The starting design was a 77-residue minibinder, with one strand and two helices, set against a YadA C-terminal domain-containing protein from Veillonella, or possibly one domain of it.

The target sequence: SNTAMAITNLQRESQRIGAQSAAMAALKPIQYDPLEPTQIMAGVGNYRGETAGALGIAHYTNENTMFHIGATIGNENNMVNAGVTHKFGSSAEKGAIPDRYKAGPISSIYVMQTEMSQLKKENTEQKEVIAAQQHRLSTMETENAQQKQQLDAQQKSIDELKAAVAALLARG

The starting binder: LNVQVQIVNADGEPLTERQLRRTYRILAMIRRFFRRFLREAKGLTERDRRAIRRAIARATAMMEDTARQIAEKEAAQ

A model of the two together, with the target as the first chain:
């Protein structure tokens, strides 16, 4: 009947809409890459016997903000969408990161900064050891000079005694 | 340029043979789009071309998997 045909047509259209929605949901941007901020996305959606495709473009203006558009393909009545995703949040650690290190994935930058901080600490400790060794060397040089002075004085005393002994043996 | 291909099964039910055939057809459309884009787009770097080739390979692998599922359903009948 006309009513049964209309119900069947509405059910089919509803299922096609569901498949289109699934295809749009498959358009998922991947992680921000500041060297390649634009992405092309493709998707296939399946729903209750119907199947649809979709294509989209996503563009990040920075690590926190992304714009996207998408459209379904392969149907008579296709859908389009557009949207914005923005990340919120801060931490003392994030706020301490200089702006020049925020161009890439945040976790990678944080790991690099932590490793740099450790290397800087080790460098400072090594400088302290070198300074201590330089002080010990200076002390040893002073002690060596004093020992040399004592040895010279002892040698002079020995020479004077030899002369005195030689003079005594000549007398007599 | 980053390029991704993804499939969503919205109701969680196993795909019918009809849905699998439609999926295969749409993946072929997507692959044709990427091949045309690779051929005709100006200003693509070699890095961009590699990303598109990877997307073409991914779509091809997904088509092969879909064909396997179709064959399995035909064998079970």
């Amino acid at each position: 009947s006309n009513t049964a045909m209309a119900i069947t047509n509405l059910q089919r259209e509803s299922q096609r809409i569901g498949a289109q929605s699934a295809a749009m949901a498959a358009l998922k941007p991947i992680q921000y890459d500041p060297l390649e901020p634009t992405q092309i996305m493709a998707g296939v959606g399946n729903y209750r016997g119907e199947t649809a495709g979709a294509l989209g473009i996503a563009h990040y203006t920075n690590e926190n903000t992304m714009f996207h558009i998408g459209a379904t393909i392969g149907n008579e009545n296709n859908m389009v969408n557009a949207g914005v995703t923005h990340k919120f949040g801060s931490s003392a650690e994030k706020g301490a990161i200089p702006d020049r290190y925020k161009a890439g994935p945040i976790s990678s930058i944080y790991v690099m900064q932590t490793e740099m901080s450790q290397l800087k600490k080790e460098n400072t400790e090594q400088k302290e050891v070198i300074a201590a060794q330089q002080h010990r060397l200076s002390t040893m040089e002073t002690e060596n000079a004093q020992q040399k002075q004592q040895l010279d004085a002892q040698q002079k005393s020995i020479d004077e005694l030899k002369a005195a002994v030689a003079a005594l043996l000549a007398r007599g | 340029l980053n390029v991704q291909v993804q499939i969503v099964n919205a109701d969680g039910e196993p795909l019918t043979e009809r849905q699998l055939r439609r999926t295969y057809r749409i993946l072929a459309m997507i692959r044709r789009f990427f091949r045309r884009f690779l051929r005709e787009a100006k200003g693509l770097t070699e890095r961009d071309r590699r990303a598109i080739r990877r997307a073409i390979a991914r779509a091809t692998a997904m088509m092969e998997d879909t064909a396997r599922q179709i064959a399995e359903k035909e064998a079970a009948q």

Every structure here was computed, and every verdict on binding came from a prediction about the interface, with nothing measured.

The binder's strand ran alongside a target strand, pairing backbone to backbone with the target's Ile40, Ala42, Val44 and Asn46. Its first helix lay across the target's sheet, with Thr23 and Leu27 on target Val44, Ile30 on target Ala42, Phe33 on target Leu55 and Phe37 on target Ile40. The second helix touched mainly target Glu36.

We began in the binder's first helix. If you changed threonine 23 to asparagine, predicted binding went down. Thr23 had packed against the target's Val44 and hydrogen bonded to its Asn46, while the variant had no reliable pose. Threonine offers a methyl group as well as a hydroxyl, and the more polar asparagine probably suited a valine neighbor less well. We kept the starting design.

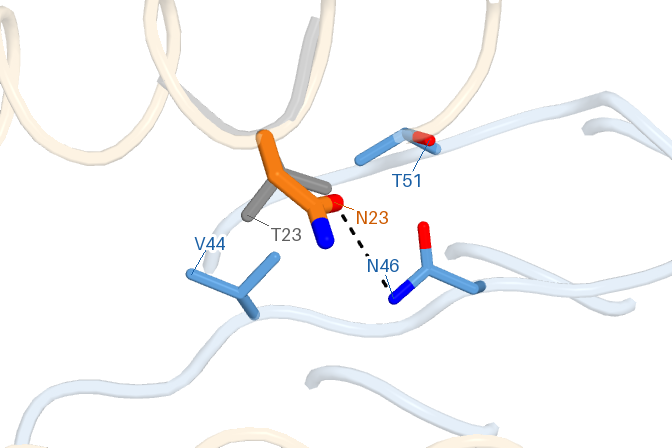
Threonine 23 to asparagine near the target's Val44, Asn46 and Thr51, with the old side chain gray, the new one orange and target residues blue. Here and below, any dashes link polar atoms that lie close in one sampled model; the description keeps to bonds found in a majority of the models.

Round two, valine 8 to asparagine in the binder's strand, was in summary a neutral change in predicted binding. Like the valine, Asn8 packed on the target's helical Ala22 and Ala26 and paired with its Val44 and Asn46. It added a hydrogen bond to the backbone of target Ala22, and binder Asn9 gained one to target Asn46. These bonds may only have repaid the cost of taking polar groups out of water. The mutation was set aside.

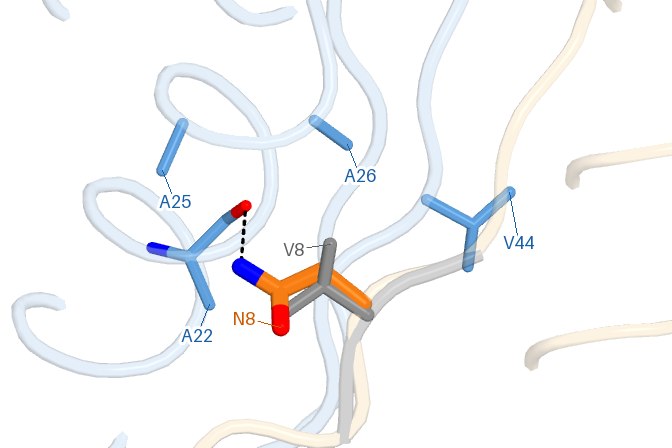
Valine 8 to asparagine beside the target's Ala22, Ala25, Ala26 and Val44.

Should the binder's valine 5 go to asparagine, the next prediction said, recognition of the target would deteriorate. Val5 had only grazed target Ala42, yet the variant could not be placed with confidence. So light a contact explained little, but valine favors strands, and asparagine may have unsettled this one. Val5 stayed.

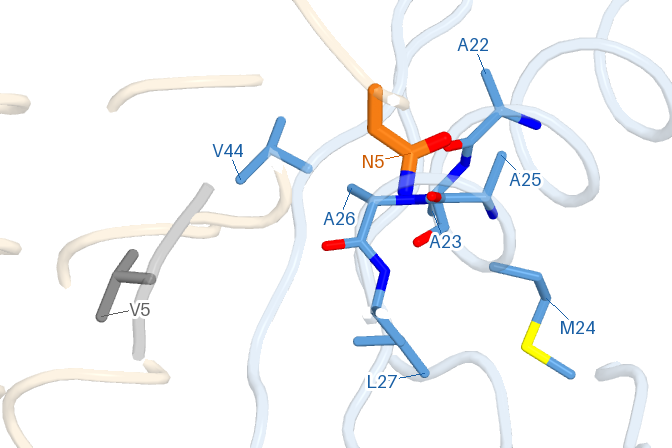
Valine 5 to asparagine, laid onto the earlier design's pose, with the target's Ala22 through Leu27 and Val44.

Carrying arginine 22 to lysine in the binder's first helix, the modelled complex appeared more stable than the running best. Arg22 had formed a salt bridge with target Glu50 and packed on target Thr51. Lys22 kept the packing and traded the salt bridge for hydrogen bonds to the backbone of the target's Thr51 and Gly74. Binder Ala10 also settled against target Tyr47, and binder Gln19 bonded to the backbone of target Glu50. Lysine's compact charged tip perhaps fitted better among those backbone oxygens. This became the running best.

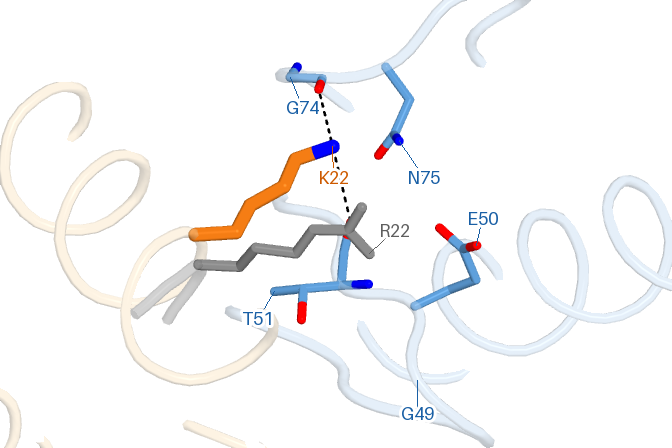
Arginine 22 to lysine among the target's Gly49, Glu50, Thr51, Gly74 and Asn75.

If you then changed both glutamine 4 to arginine and phenylalanine 37 to tyrosine in the binder, predicted binding fell. In the strand, Arg4 retained glutamine's pairing and its packing on target Ile30, and added hydrogen bonds to the backbone of the target's Lys28 and Pro29. In the helix, Tyr37 rested on target Ile40, as phenylalanine had. These contacts did not account for the decline, and neither mutation could be blamed alone. Both were dropped.

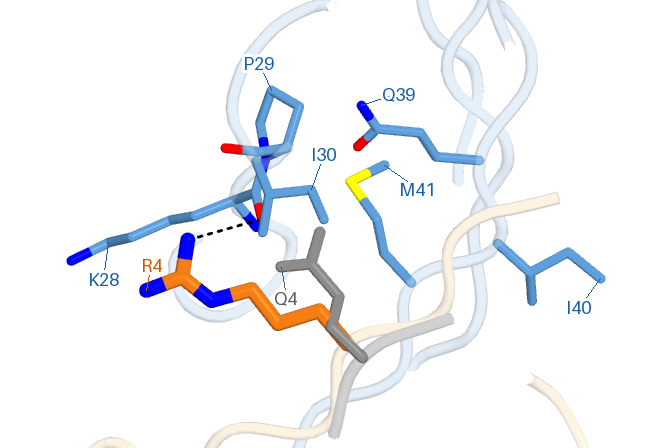
Glutamine 4 to arginine near the target's Lys28, Pro29, Ile30 and Gln39.

Round six paired the binder's glutamine 4 to leucine with phenylalanine 33 to leucine, and the predicted effect was neutral. Leu4 preserved the strand pairing and extended its packing from target Ile30 to target Met41. Leu33, smaller than the ring it replaced, only brushed target Leu55. A gain may have offset a loss, or neither may have mattered much. The running best stood.

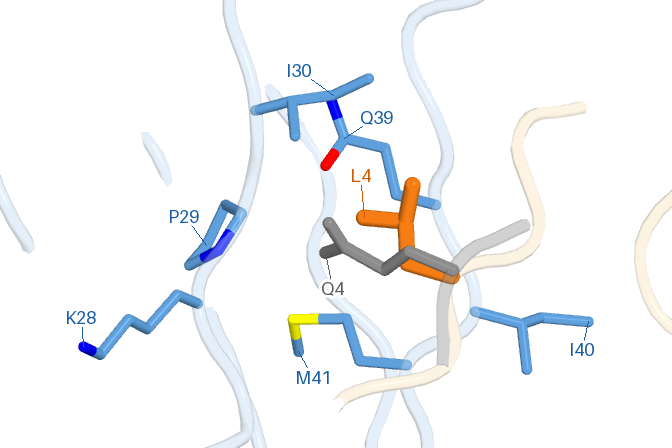
Glutamine 4 to leucine near the target's Ile30, Gln39 and Met41.

Should threonine 23 go to asparagine again, now in the binder with Lys22, recognition was predicted to deteriorate sharply. Once more, a residue that packed on target Val44 and bonded to target Asn46 gave way to a variant with no dependable pose. Seen on both backgrounds, this suggested that hydrogen-bonding ability alone could not replace threonine's shape and nonpolar surface. Thr23 remained.

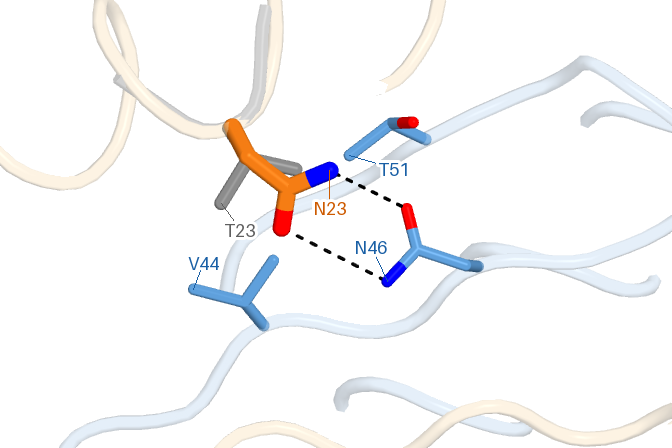
Threonine 23 to asparagine beside the target's Val44, Asn46 and Thr51.

Carrying valine 8 to asparagine, also retried in the binder with Lys22, the predicted complex looked more stable than the running best. Asn8 held the strand pairing and both packed on target Ala22 and bonded to its backbone, though it lost valine's contact with target Ala26. Binder Asn9 again reached target Asn46. The same bonds had brought no benefit in round two, so their value may have depended on the background; the contacts did not show why. Asn8 was carried forward.

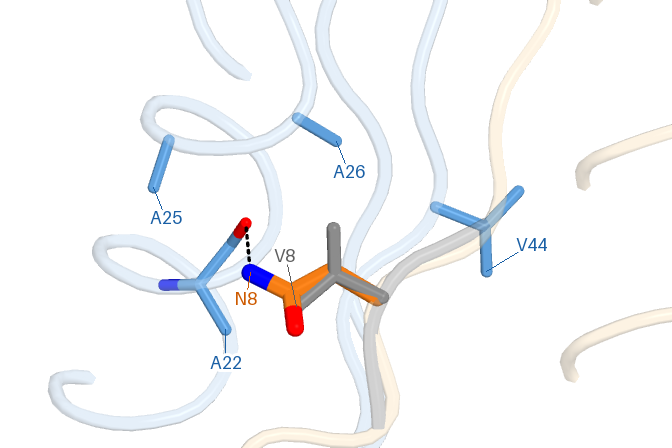
Valine 8 to asparagine against the target's Ala22, Ala25 and Ala26.

If you next changed glutamine 6 to methionine and asparagine 8 to serine in the binder's strand, predicted binding dropped steeply. Both positions kept their backbone pairing, and Met6 added packing on target Lys28. Ser8, however, lost the bond and packing to target Ala22, and binder Asn9 let go of target Asn46. The binder's Leu1 and Val3 also left the target's Thr38 and Ile40, although binder Phe34 picked up the latter. Serine may have been too short, but methionine could have shared the responsibility. Neither was kept.

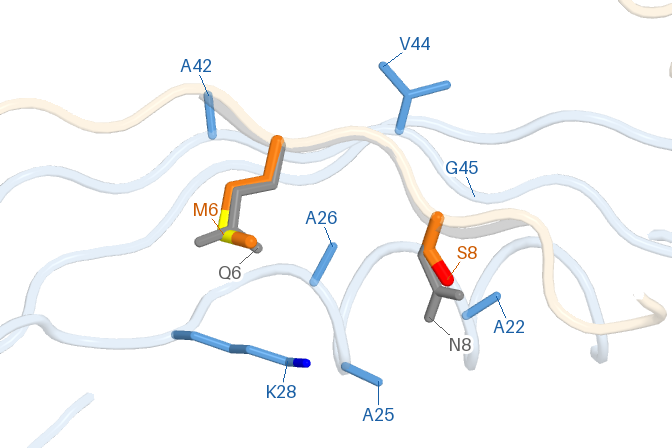
Asparagine 8 to serine and glutamine 6 to methionine, with the target's Ala22, Ala26, Lys28 and Val44.

The summary for round ten, methionine 29 to alanine in the binder's first helix, was a predicted setback. Met29 had packed on the target's Ile73 and Gly74, whereas Ala29 made no lasting contact. New contacts from binder Lys22 to target Asn75 and binder Phe34 to target Ile40 evidently did not compensate. Reaching this patch seemed to take a long nonpolar side chain, and Met29 stayed.

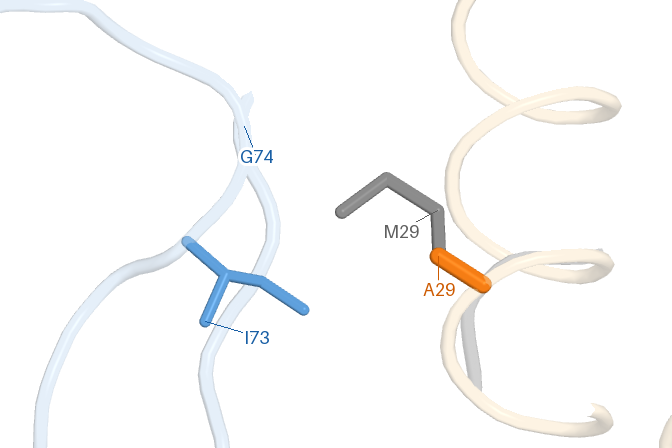
Methionine 29 to alanine opposite the target's Ile73 and Gly74.

Should asparagine 2 become aspartate, near the start of the binder's strand, recognition was expected to worsen. Asp2 kept the backbone pairing and the packing on the target's Ile30 and Gln39. But where asparagine had hydrogen bonded to target Glu36, aspartate placed one negative charge beside another, the likely cause of the decline. Binder Gln4 also shifted from the target's Ile30 and Gln39 toward its Lys28 and Met41. We retained Asn2.

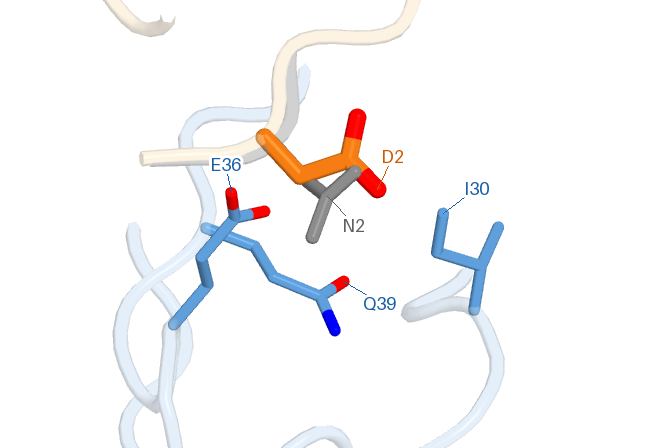
Asparagine 2 to aspartate near the target's Ile30, Glu36 and Gln39.

Carrying both phenylalanine 37 to leucine and arginine 50 to alanine in the binder, the computed complex appeared more stable than the running best. Leu37 only skimmed target Ile40, where phenylalanine had packed, and position 50, in the second helix, had no steady target contact before or after. The contacts left the gain unexplained. Leucine and alanine both suit helices, so the binder's own fold may have benefited, but neither was tested alone. Both went forward.

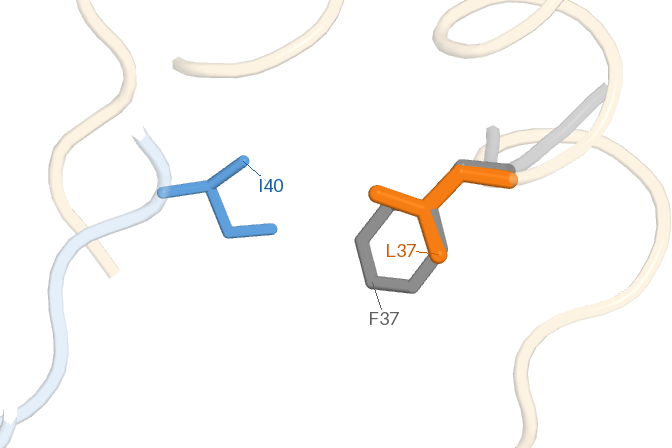
Phenylalanine 37 to leucine beside the target's Ile40.

If you changed alanine 55 to glycine, in the binder's second helix, predicted binding went up. Neither residue made steady contact with the target, and the only difference elsewhere was that binder Val3 stopped packing on target Ile40. Glycine usually loosens a helix, and nothing at the interface explained this result. Gly55 joined the running best.

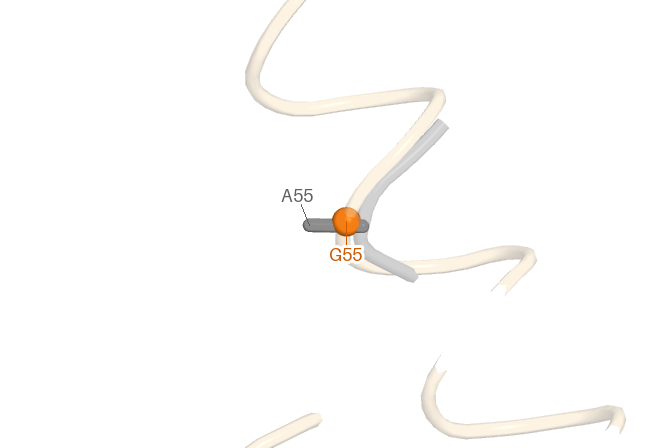
Alanine 55 to glycine, with no target residue close enough to be drawn.

For phenylalanine 34 to leucine, in the binder's first helix, the summary was no real change in predicted binding. Phe34 had lightly touched the target's Ile40 and Ala42, and Leu34 held on to neither. Binder Arg47 also lost its packing on target Glu36. These contacts apparently contributed little, and the running best kept Phe34.

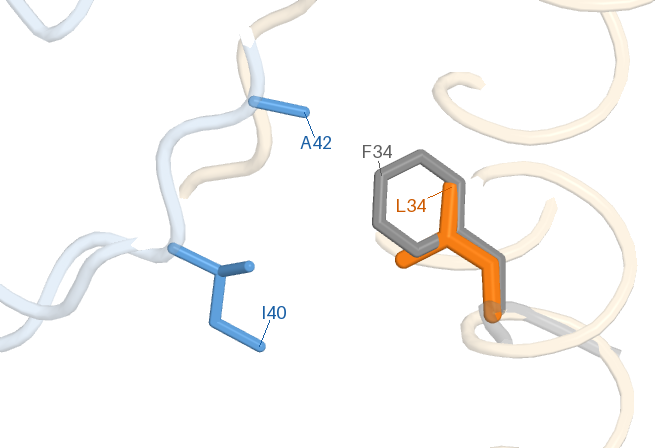
Phenylalanine 34 to leucine near the target's Ile40 and Ala42.

Should the binder's glutamine 6 be turned to proline, recognition was predicted to suffer badly. Gln6 had paired through its backbone with the target's Ala42 and Val44. Pro6 kept the Val44 bond and packed on target Ala26, but lost the Ala42 bond, as befits a residue with no backbone amide hydrogen. The binder's Leu1 and Asn2 lost contacts with the target's Thr38 and Gln39 too, suggesting that the strand's end had frayed. Proline was rejected.

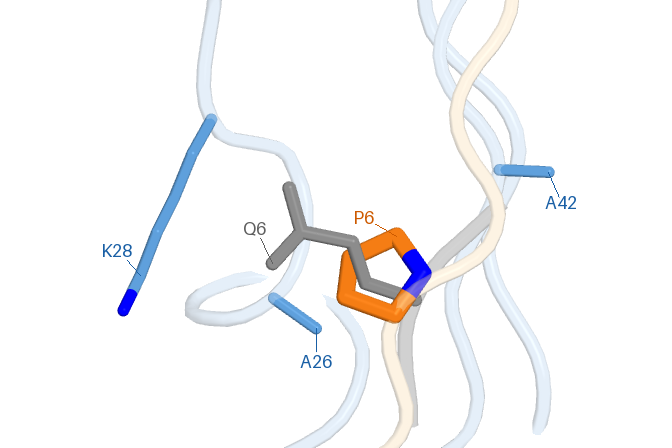
Glutamine 6 to proline among the target's Ala26, Lys28 and Ala42.

The best design overall therefore came from round thirteen and carried valine 8 to asparagine, arginine 22 to lysine, phenylalanine 37 to leucine, arginine 50 to alanine and alanine 55 to glycine. It was predicted to bind far better than the start, with a confidently modelled interface.

Its sequence: LNVQVQINNADGEPLTERQLRKTYRILAMIRRFFRRLLREAKGLTERDRAAIRRGIARATAMMEDTARQIAEKEAAQ

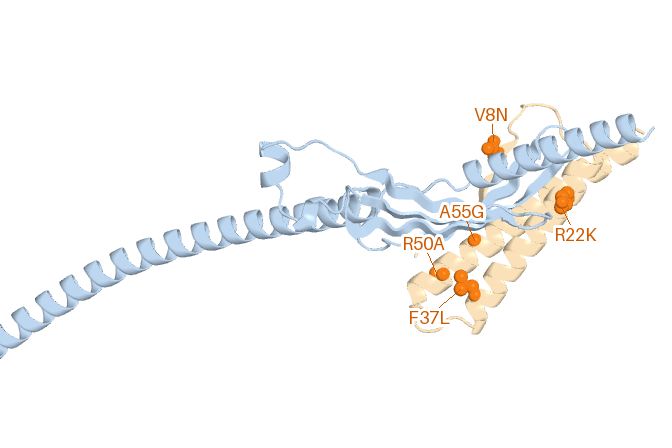
The whole final complex, with the target pale blue, the binder pale orange and the side chains that differ from the start as orange spheres.

So what did this target want? Above all, the predictions favored an unbroken binder strand, with positions 2, 4, 6, 8 and 10 pairing along the target from Thr38 to Asn46. They favored a neutral amide at binder position 2 near target Glu36, valine at 5 and, once Lys22 was present, asparagine at 8 to reach the backbone of target Ala22.

In the binder's first helix, they favored lysine at 22 by the target's Gly74, threonine at 23 on its Val44, and a long nonpolar residue at 29 on its Ile73. The binder's Ile26, Leu27 and Ile30 supplied further nonpolar packing, though they were never varied. Aromatic rings at binder positions 33, 34 and 37 seemed dispensable, and the changes at 50 and 55 offered no clear rule. The predictions argued against proline at binder position 6, negative charge at 2, asparagine at 5 or 23, alanine at 29, and methionine at 6 combined with serine at 8.